The target was the flagellar transcriptional activator from Enterobacterales, possibly a single domain of it.

Target sequence: MASESVLQELEDTRLAVELISLGARMQLLEHAVRLSRGKMTRLYRELRGTPPPKGMLPFSADWFMVWEHNVHSSLFCNIFDCIKKEAPGESSVKILIQAYRAYLKYAGNTETLSLTRAWILRRFVDSGMLCYTPCCKCGGKFITHAGEPARGYHCVMCHPPSRAVKKAVAE

Starting nanobody, numbered sequentially rather than by an antibody scheme: QVQLVESGGGLVQPGGRLRLSCAASGFTSSISNMQWYRQSPGTERELVAAIDIDDGATDYGDSVKGRFTISRDNAKTTVYLEMNSLKPEDTATYYCSALTRDGFYWGRGTQVTVSS

Predicted starting complex, target first:
């Protein structure tokens, strides 16, 4: 059996600690670092005081299309691309962490978009299932389904649902 | 060569049944999750079913819940979609996908047509 690098294990442990502190699910940890499941489980308990939560990863794209979720998803993805462009060659895990921290800062530390959903969103965008569409009105790039050309696309910020307009006007 | 190969599609009458298979080969990283998505021309690709390869947990799209069942073989290299009580609305290209640490992968798709 090949020996694992001690330095790589330290780096993976450091990344796992950071991911757990940001709310990562076990499945994200398993994809992001090369640590044993036993070690990641122990680390989770040490940091959170509970076992890792169970449940399916969110594989439906529909969640990202709901008005508030689309705003947050699009914000995160634009931040991610900006950071990736500024740091070519950086690992995708480190870009994810940096982009998510920046997203939380811009979003006022709300967790509307969880880290796990941000990670899945990147998988959907990278694989071509979701894409960016520029809004006809504002020019902002928003996450949409890949598929039919979106003639006259108006983003959720330019064409919000009635309830969102009432909330913004109520003062 | 990383491959996901779907099979089992075809033409079937409403109320009929089909079984789709997706065989994974050439993966160097473990597959953690496998899914079935579907897409009709002019529509968005939507989730049909998902399975966690390790613990067998499943999830389904609302329109297929109770009619479709996702499962895996003992070797965890093939997933199945049992489709019962098929409706014309189920007509689509069905795509298998797999999540690994290296990426999110797609098969080429298999056509299912339910004649109305």
């Amino acid at each position: 059996m090949a020996s694992e690098s001690v330095l790589q294990e330290l780096e993976d442990t450091r990344l796992a600690v950071e991911l757990i502190s940001l709310g990562a699910r076990m499945q994200l940890l398993e994809h992001a670092v090369r640590l044993s499941r036993g070690k990641m489980t122990r680390l989770y308990r040490e940091l959170r005081g509970t076992p890792p939560p169970k449940g399916m990863l969110p594989f439906s794209a529909d969640w990202f299309m709901v008005w508030e979720h689309n705003v947050h998803s699009s914000l995160f993805c634009n931040i991610f691309d900006c950071i990736k462009k500024e740091a070519p060659g950086e690992s995708s895990v480190k870009i994810l962490i940096q982009a998510y921290r920046a997203y939380l800062k811009y979003a006022g530390n709300t967790e509307t978009l969880s880290l796990t959903r941000a990670w899945i969103l990147r998988r959907f965008v990278d694989s071509g299932m979701l894409c960016y569409t520029p809004c006809c009105k504002c020019g902002g790039k928003f996450i949409t389904h890949a598929g039919e050309p979106a003639r006259g696309y108006h983003c959720v910020m330019c064409h919000p649902p009635s309830r969102a307009v009432k909330k913004a006007v109520a003062e | 060569q990383v491959q996901l190969v779907e099979s089992g599609g075809g033409l079937v009458q409403p109320g009929g049944r089909l079984r789709l298979s997706c065989a994974a080969s050439g993966f160097t990283s473990s597959i953690s999750n496998m899914q079935w998505y579907r897409q009709s021309p002019g529509t968005e690709r939507e989730l049909v079913a998902a399975i966690d390869i390790d613990d067998g947990a499943t999830d389904y799209g609302d329109s297929v819940k109770g009619r479709f069942t996702i499962s895996r073989d003992n070797a965890k290299t093939t997933v199945y979609l049992e489709m019962n009580s098929l409706k014309p609305e189920d007509t689509a290209t069905y795509y298998c996908s797999a999540l690994t640490r290296d990426g999110f992968y797609w098969g080429r798709g298999t056509q299912v047509t339910v004649s109305s």

Every structure and binding effect here was computed, not measured, so however plausible, each remains a prediction.

The first design made two swaps in the nanobody, aspartate 52 to arginine in CDR2 and leucine 99 to serine in CDR3. Asp52 had hydrogen-bonded to the target's Gln27, and Leu99 had rested against the target's His31, Phe59 and Arg123. Computed binding went down sharply, and no reliable bound structure emerged. Serine probably offered too little nonpolar surface, but the charge reversal at position 52 could also have been responsible.

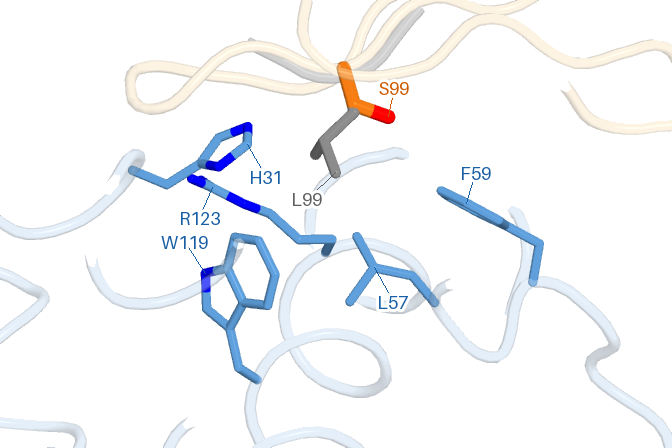
Leucine 99 to serine is laid onto the earlier design's pose, with the old side chain gray, the new one orange, and target residues His31, Phe59 and Arg123 among those in blue. The close-ups each come from a single predicted structure, whose polar contacts are dashed; only those that persist from model to model count as bonds in the text.

Again from the starting sequence, aspartate 52 to isoleucine was paired with threonine 58 to asparagine. In CDR2, Asp52 had its hydrogen bond to the target's Gln27, while Thr58 only grazed the target's Met56. The pair sent computed binding far down and left the nanobody's placement uncertain. An isoleucine side chain cannot hydrogen-bond, which may have mattered, though the swaps were not tested apart.

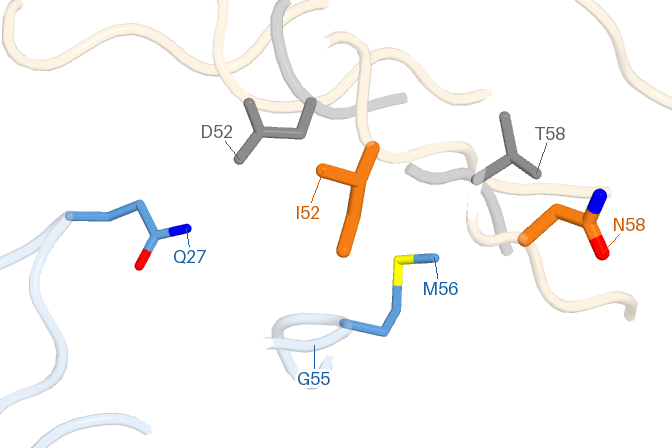
Aspartate 52 to isoleucine and threonine 58 to asparagine appear with target residues Gln27, Gly55 and Met56.

Next came asparagine 33 to aspartate in CDR1, with leucine 99 to tryptophan in CDR3. Both old residues had touched the target's Phe59, and Leu99 also reached its His31 and Arg123. Computed binding went up, making this the best design so far, and both swaps were carried forward. Asp33 still lay against Phe59, while Trp99 met the target's Leu57, Phe59, Trp119, Ile120 and Arg123. The nanobody's Phe104 lost contact with Phe59, and its Trp106 lost a hydrogen bond to the target's Ser127. The broad indole ring plausibly covered this largely hydrophobic patch better than leucine had, although Asp33 may have shared the credit.

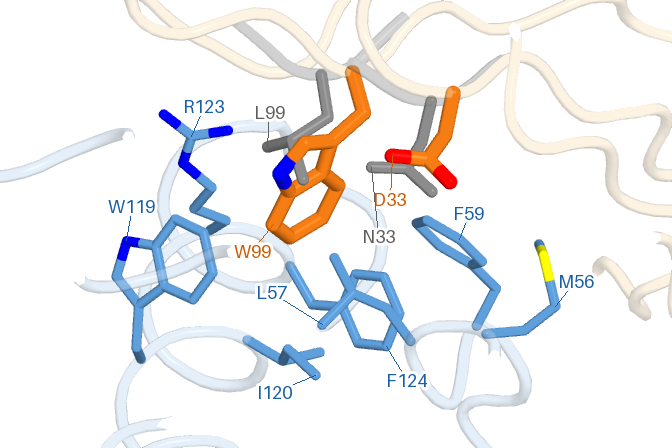
Leucine 99 to tryptophan and asparagine 33 to aspartate are shown with target residues including Leu57, Phe59, Trp119, Ile120 and Arg123.

Serine 30 to threonine altered a CDR1 residue that had no consistent contact with the target. Computed binding stayed about level, and the swap was not kept. Thr30 found no lasting partner either, so its extra methyl group apparently had nothing to act on.

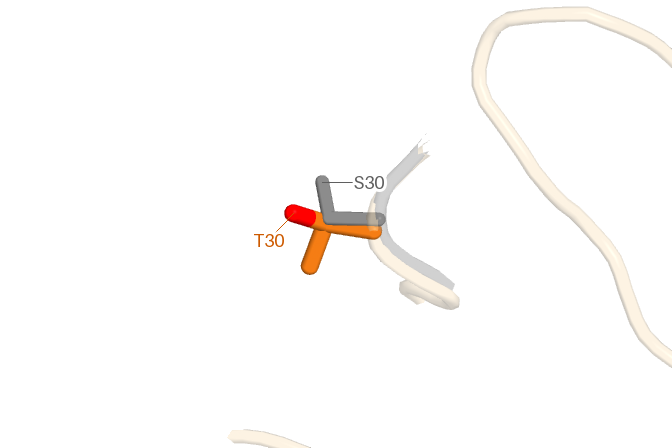
Serine 30 to threonine is shown, with no target residue near enough to draw.

Another design combined alanine 50 to glutamine in CDR2 with aspartate 102 to tyrosine in CDR3. Ala50 had sat against the target's Phe59, and Asp102 had brushed the target's Arg123. Computed binding dropped steeply, with no dependable pose to inspect. Glutamine may have crowded Phe59, or the negative charge near Arg123 may have been missed.

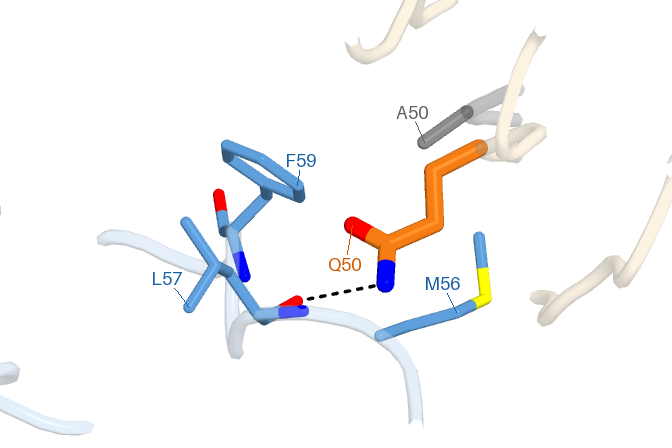
Alanine 50 to glutamine is seen beside target residues Met56, Leu57 and Phe59.

Aspartate 33 to threonine was then tried with phenylalanine 104 to isoleucine. Asp33 had touched the target's Phe59, and Phe104, in CDR3, had leaned on Phe124 and Ser127 in a target helix. There was little change in computed binding, so neither swap was retained. Thr33 kept the Phe59 contact, Ile104 met the target's Arg123, Phe124 and Ser127, and the nanobody's Trp99 now reached Phe124. This suggested that position 33 did not require a charge, and that an aliphatic side chain could stand in for the ring at 104.

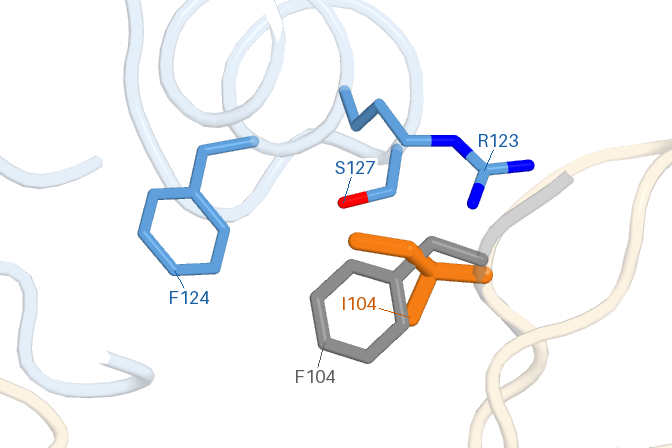
Phenylalanine 104 to isoleucine appears with target residues Arg123, Phe124 and Ser127.

Aspartate 102 to valine changed only the CDR3 residue that skimmed the target's Arg123. This took computed binding a long way down, and the complex could not be modelled with confidence. So slight a contact hardly explained the loss. Aspartate may have attracted the arginine at a distance, or supported a loop shape that the branched valine disfavored.

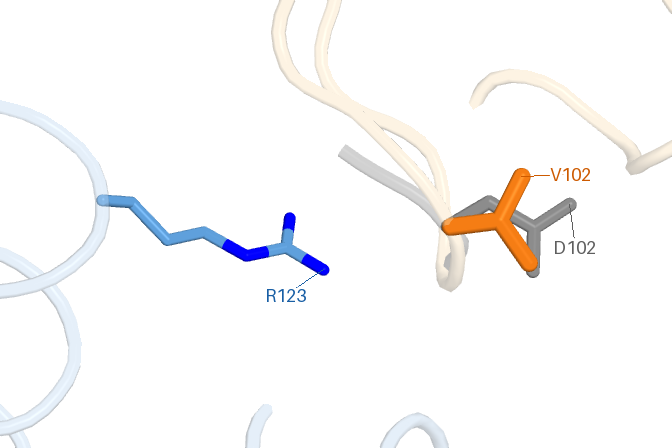
Aspartate 102 to valine is laid onto the earlier design's pose beside the target's Arg123.

The next design joined glutamine 35 to phenylalanine with phenylalanine 104 to tyrosine. Gln35, in CDR1, had lain against the target's Phe59, and Phe104 against the target's Phe124 and Ser127. Computed binding fell heavily, and no trustworthy arrangement of the chains was found. A rigid ring might not have fitted at 35, or the new hydroxyl at 104 might have been buried without a partner.

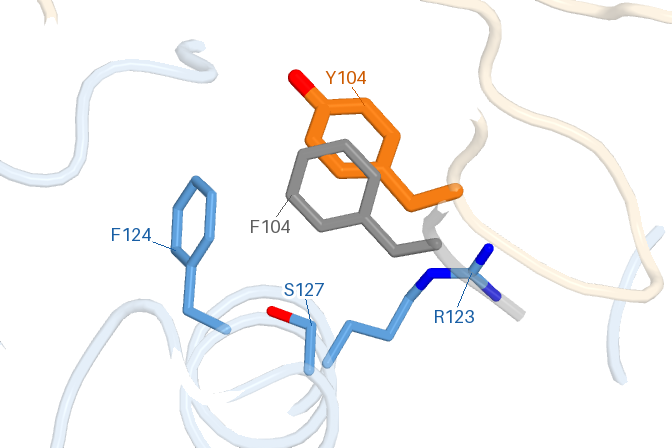
Phenylalanine 104 to tyrosine is shown with target residues Arg123, Phe124 and Ser127.

Two CDR3 swaps followed, tryptophan 99 to leucine and arginine 101 to tyrosine. Trp99 had covered the hydrophobic patch around the target's Phe59 and Trp119. Arg101 had hydrogen-bonded to the backbone of the target's Glu30, used its own backbone to bond with the target's His31 and Arg123, and pressed against His31 and the like-charged target residue Arg34. Computed binding went far down, without a credible pose. Restoring leucine presumably surrendered hydrophobic contact, but the starting nanobody had docked with Leu99, so losing arginine's polar reach may also have mattered.

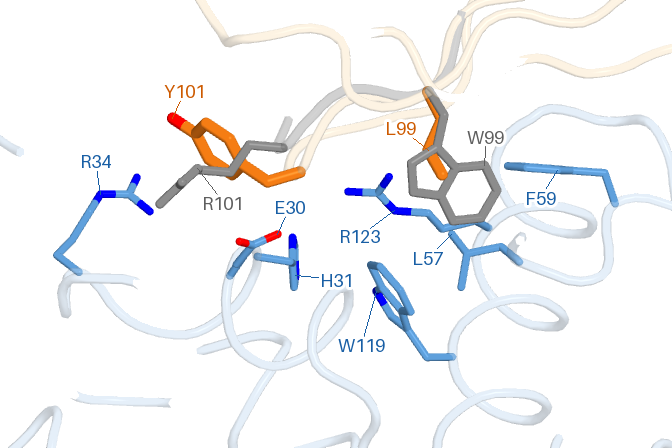
Arginine 101 to tyrosine and tryptophan 99 to leucine are laid onto the earlier design's pose, among target residues including Glu30, His31, Arg34, Phe59 and Trp119.

Aspartate 52 to asparagine came together with aspartate 102 to leucine. In the best design so far, Asp52 only brushed the target's Met56, and Asp102 the target's Arg123. Computed binding went down. Asn52 lightly touched the target's Gln27, Gly55 and Met56, and Leu102 stayed at the edge of Arg123. The nanobody's Arg101 lost its hydrogen bonds to the target's Glu30 and Arg123, while its Gly103 gained a backbone bond to Arg123 and its Phe104 reached the target's Met129. CDR3 seemed to have settled less favorably. Still, the decline was milder than with valine at 102, so lost charge was unlikely to be the whole explanation there.

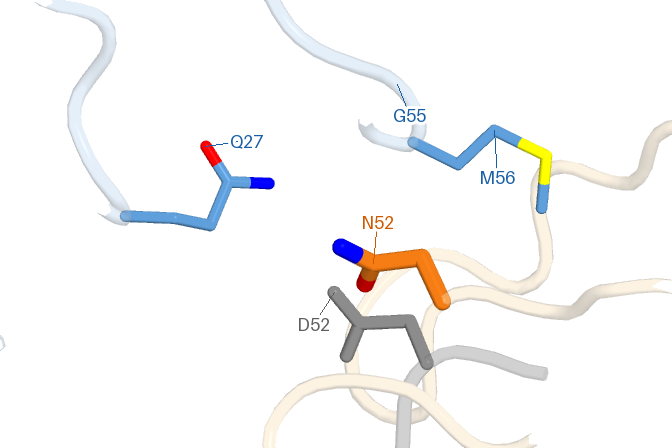
Aspartate 52 to asparagine appears near target residues Gln27, Gly55 and Met56.

Serine 32 to glutamine lengthened a CDR1 residue that, at this stage, had no stable hold on the target. Computed binding hardly moved, and serine stayed. Gln32 just reached the target's Glu30. Elsewhere, the nanobody's Phe104 gained contact with the target's Arg123, and its Glu44 no longer sat close to the target's like-charged Glu148. These small adjustments apparently added up to little.

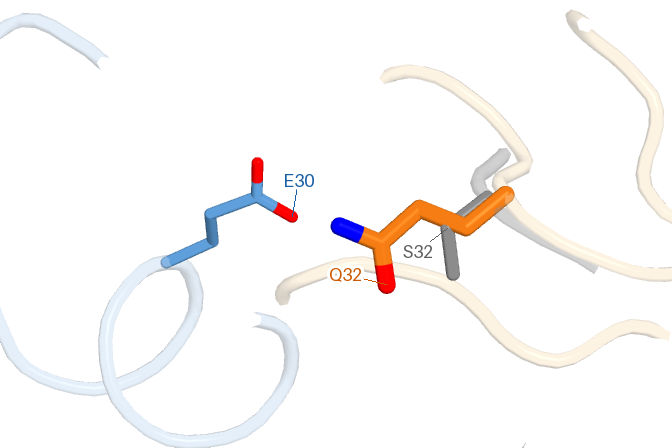
Serine 32 to glutamine is shown with the target's Glu30.

Aspartate 52 to leucine was tested alone, replacing the CDR2 side chain that grazed the target's Met56. The result was a large drop in computed binding. Leu52 did settle against Met56, but the nanobody's Trp99 lost the target's Leu57 and Trp119, and its Arg101 stopped packing against the target's His31. A local hydrophobic gain seemed to have come at the expense of more valuable CDR3 contacts.

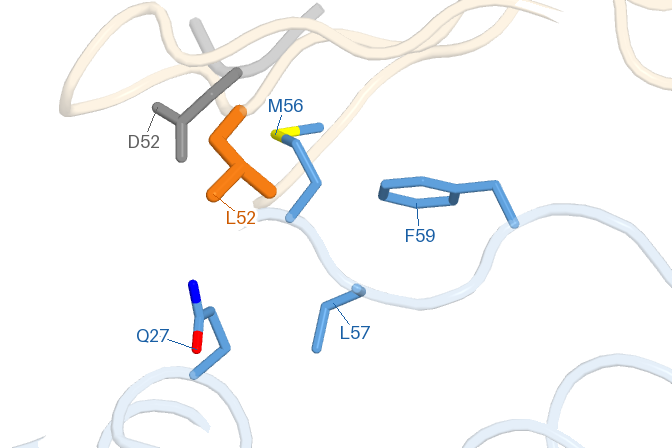
Aspartate 52 to leucine is seen with target residues Gln27, Met56, Leu57 and Phe59.

Also in CDR2, aspartate 55 to glycine removed a side chain with no persistent target contact. Computed binding rose, and this became the best design so far, carrying Gly55 forward alongside Asp33 and Trp99. Gly55 had no steady contact either, yet the nanobody's Trp99 gained the target's Phe124, its Gly103 formed a backbone hydrogen bond to the target's Arg123, and its Phe104 packed against that arginine. The effect was presumably indirect, perhaps because glycine eased a turn in CDR2 and let the nanobody seat more closely.

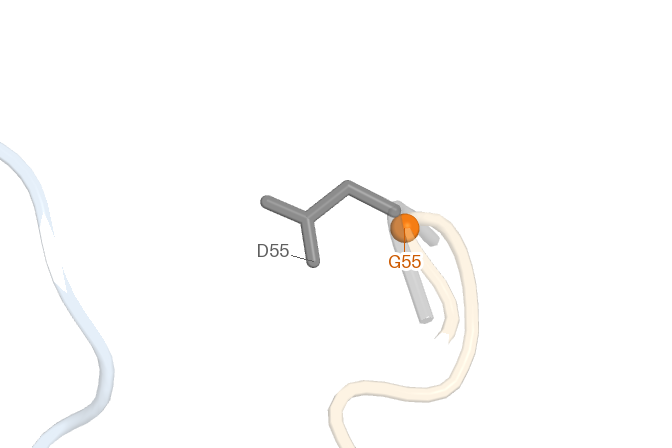
Aspartate 55 to glycine is shown, with no target residue close enough to include.

On this new background, alanine 57 to serine in CDR2 accompanied threonine 100 to alanine in CDR3. Ala57 had touched the target's Met56, and the backbone of Thr100 had hydrogen-bonded to the target's His31 and Arg123. Computed binding held roughly steady, and neither swap was adopted. Ser57 still met Met56, and Ala100 kept the bond to Arg123, though not to His31. Position 100 worked through its backbone, which may explain why a smaller side chain was tolerated.

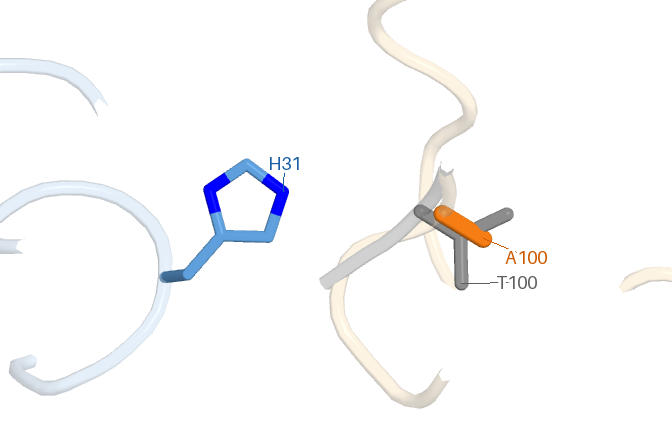
Threonine 100 to alanine appears beside the target's His31.

Alanine 50 to methionine put a long, flexible side chain where a CDR2 methyl group had met the target's Phe59. Computed binding plunged, and the nanobody could not be placed reliably. Methionine often pairs well with aromatic rings, so lack of room was the likelier problem. That reading also fitted the earlier design with glutamine here.

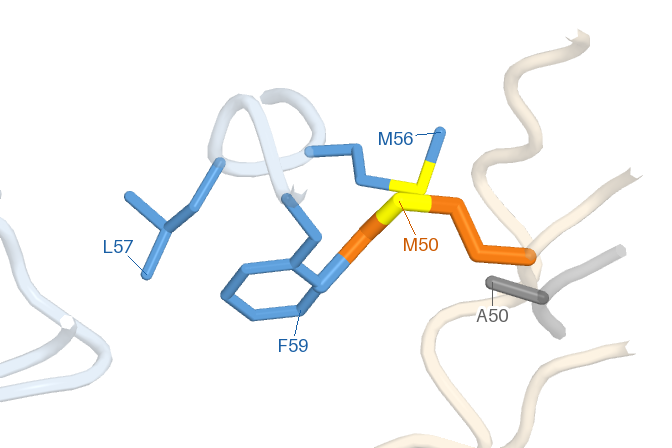
Alanine 50 to methionine is shown with target residues Met56, Leu57 and Phe59.

Glycine 103 to leucine added a side chain to a CDR3 residue whose backbone hydrogen-bonded to the target's Arg123. Computed binding went down by a wide margin. That bond survived, and the nanobody's Ala50 gained contact with the target's Met56. However, its Trp99 lost the target's Phe124, its Phe104 lost Arg123, and its Trp106 lost the hydrogen bond to the target's Ser127, which had returned in the best design so far. Glycine's small size or backbone freedom probably helped its neighbors lie against the target helix.

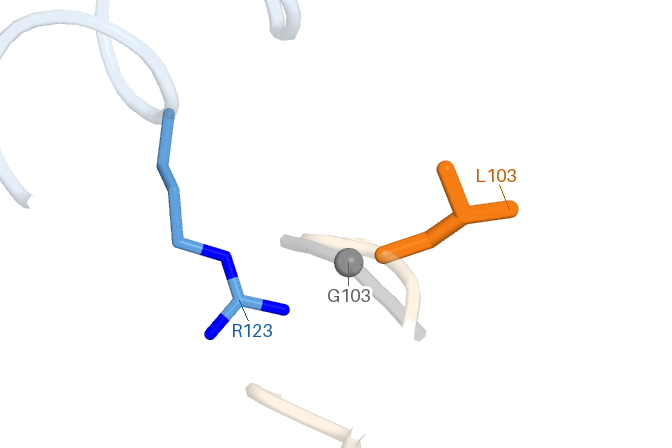
Glycine 103 to leucine is seen next to the target's Arg123.

Alanine 57 to glycine was combined with phenylalanine 104 to asparagine. Ala57 had rested on the target's Met56, and Phe104 on the target's Arg123, Phe124 and Ser127. A steep fall in computed binding followed, with no convincing bound model. Both swaps removed nonpolar surface. Since isoleucine had been tolerated at 104, the polarity of asparagine was a reasonable suspect, but a looser CDR2 could have contributed.

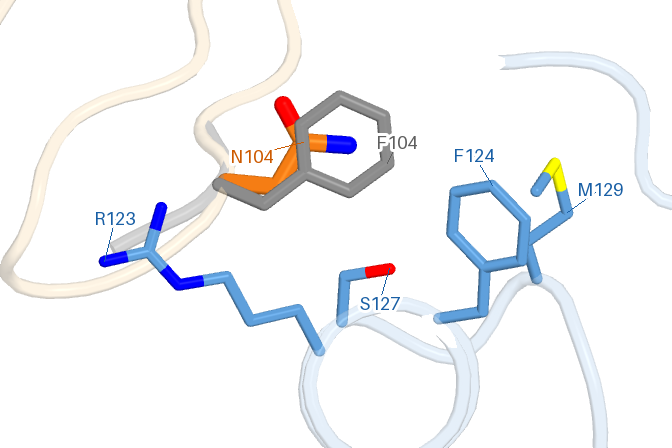
Phenylalanine 104 to asparagine is laid onto the earlier design's pose, with target residues Arg123, Phe124, Ser127 and Met129.

Threonine 100 to phenylalanine and glycine 103 to phenylalanine placed two rings in CDR3. Both old residues had made backbone hydrogen bonds to the target's Arg123, and Thr100 also to the target's His31. Computed binding went down greatly, and the pose was left unresolved. The bulk may have kept the loop's backbone from its partners. Leucine at 103 had been costly alone, so this said little about position 100 itself.

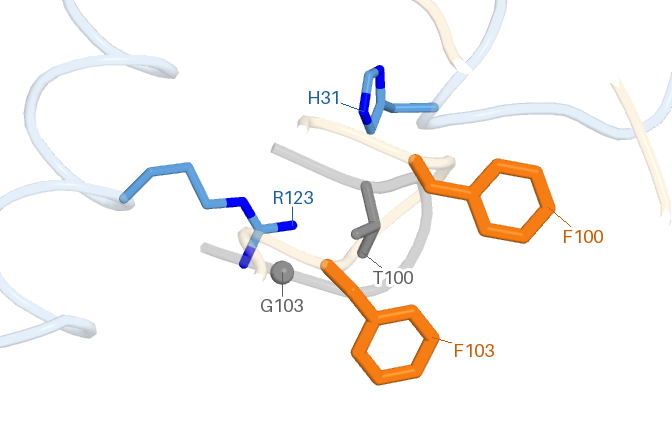
Threonine 100 to phenylalanine and glycine 103 to phenylalanine appear with target residues His31 and Arg123.

The best design overall carried asparagine 33 to aspartate, aspartate 55 to glycine and leucine 99 to tryptophan. Its computed binding was far above that of the starting nanobody, and its interface was predicted with confidence.

Its sequence: QVQLVESGGGLVQPGGRLRLSCAASGFTSSISDMQWYRQSPGTERELVAAIDIDGGATDYGDSVKGRFTISRDNAKTTVYLEMNSLKPEDTATYYCSAWTRDGFYWGRGTQVTVSS

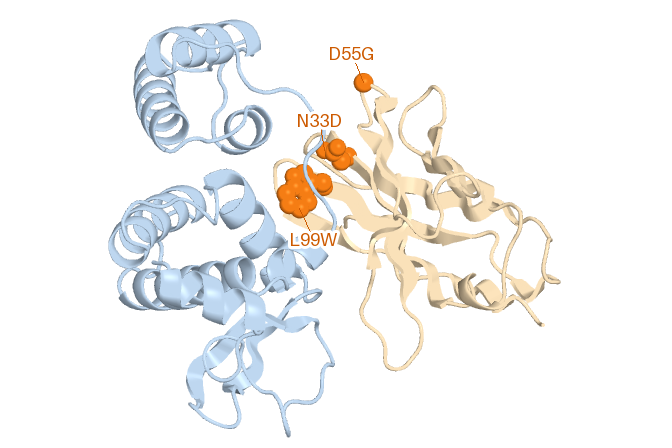
The whole final complex is shown with the target pale blue, the nanobody pale orange, and the side chains that differ from the start as orange spheres.

Against this target, the predictions favored a binder whose CDR3 supplied both hydrophobic cover and backbone hydrogen bonds. Tryptophan at 99, though introduced with another swap, spanned the target's loop residues Leu57 and Phe59 and its helix residues Trp119, Ile120, Arg123 and Phe124. Position 104 suited a hydrophobic side chain such as phenylalanine or isoleucine. The backbones of the nanobody's Thr100, Arg101 and Gly103 held the target's Arg123, while the Arg101 side chain reached the target's backbone at Glu30 and Val33.

Around the target's Phe59, the favored design kept a small alanine at 50 and glutamine at 35, with aspartate or threonine acceptable at 33. The framework residues Tyr37, Glu44, Leu47 and Trp106 also contacted the target but were never varied. Glycine was preferred to aspartate at 55, while the swaps at 30 and 32 made little difference.

The predictions argued against bulk at nanobody positions 50 and 103 and, less directly, against small polar residues at 99 and 104. They also favored leaving the nanobody's Asp52 and Asp102 alone: although both lay at the fringe of the interface, computed binding went down in every design that replaced either one.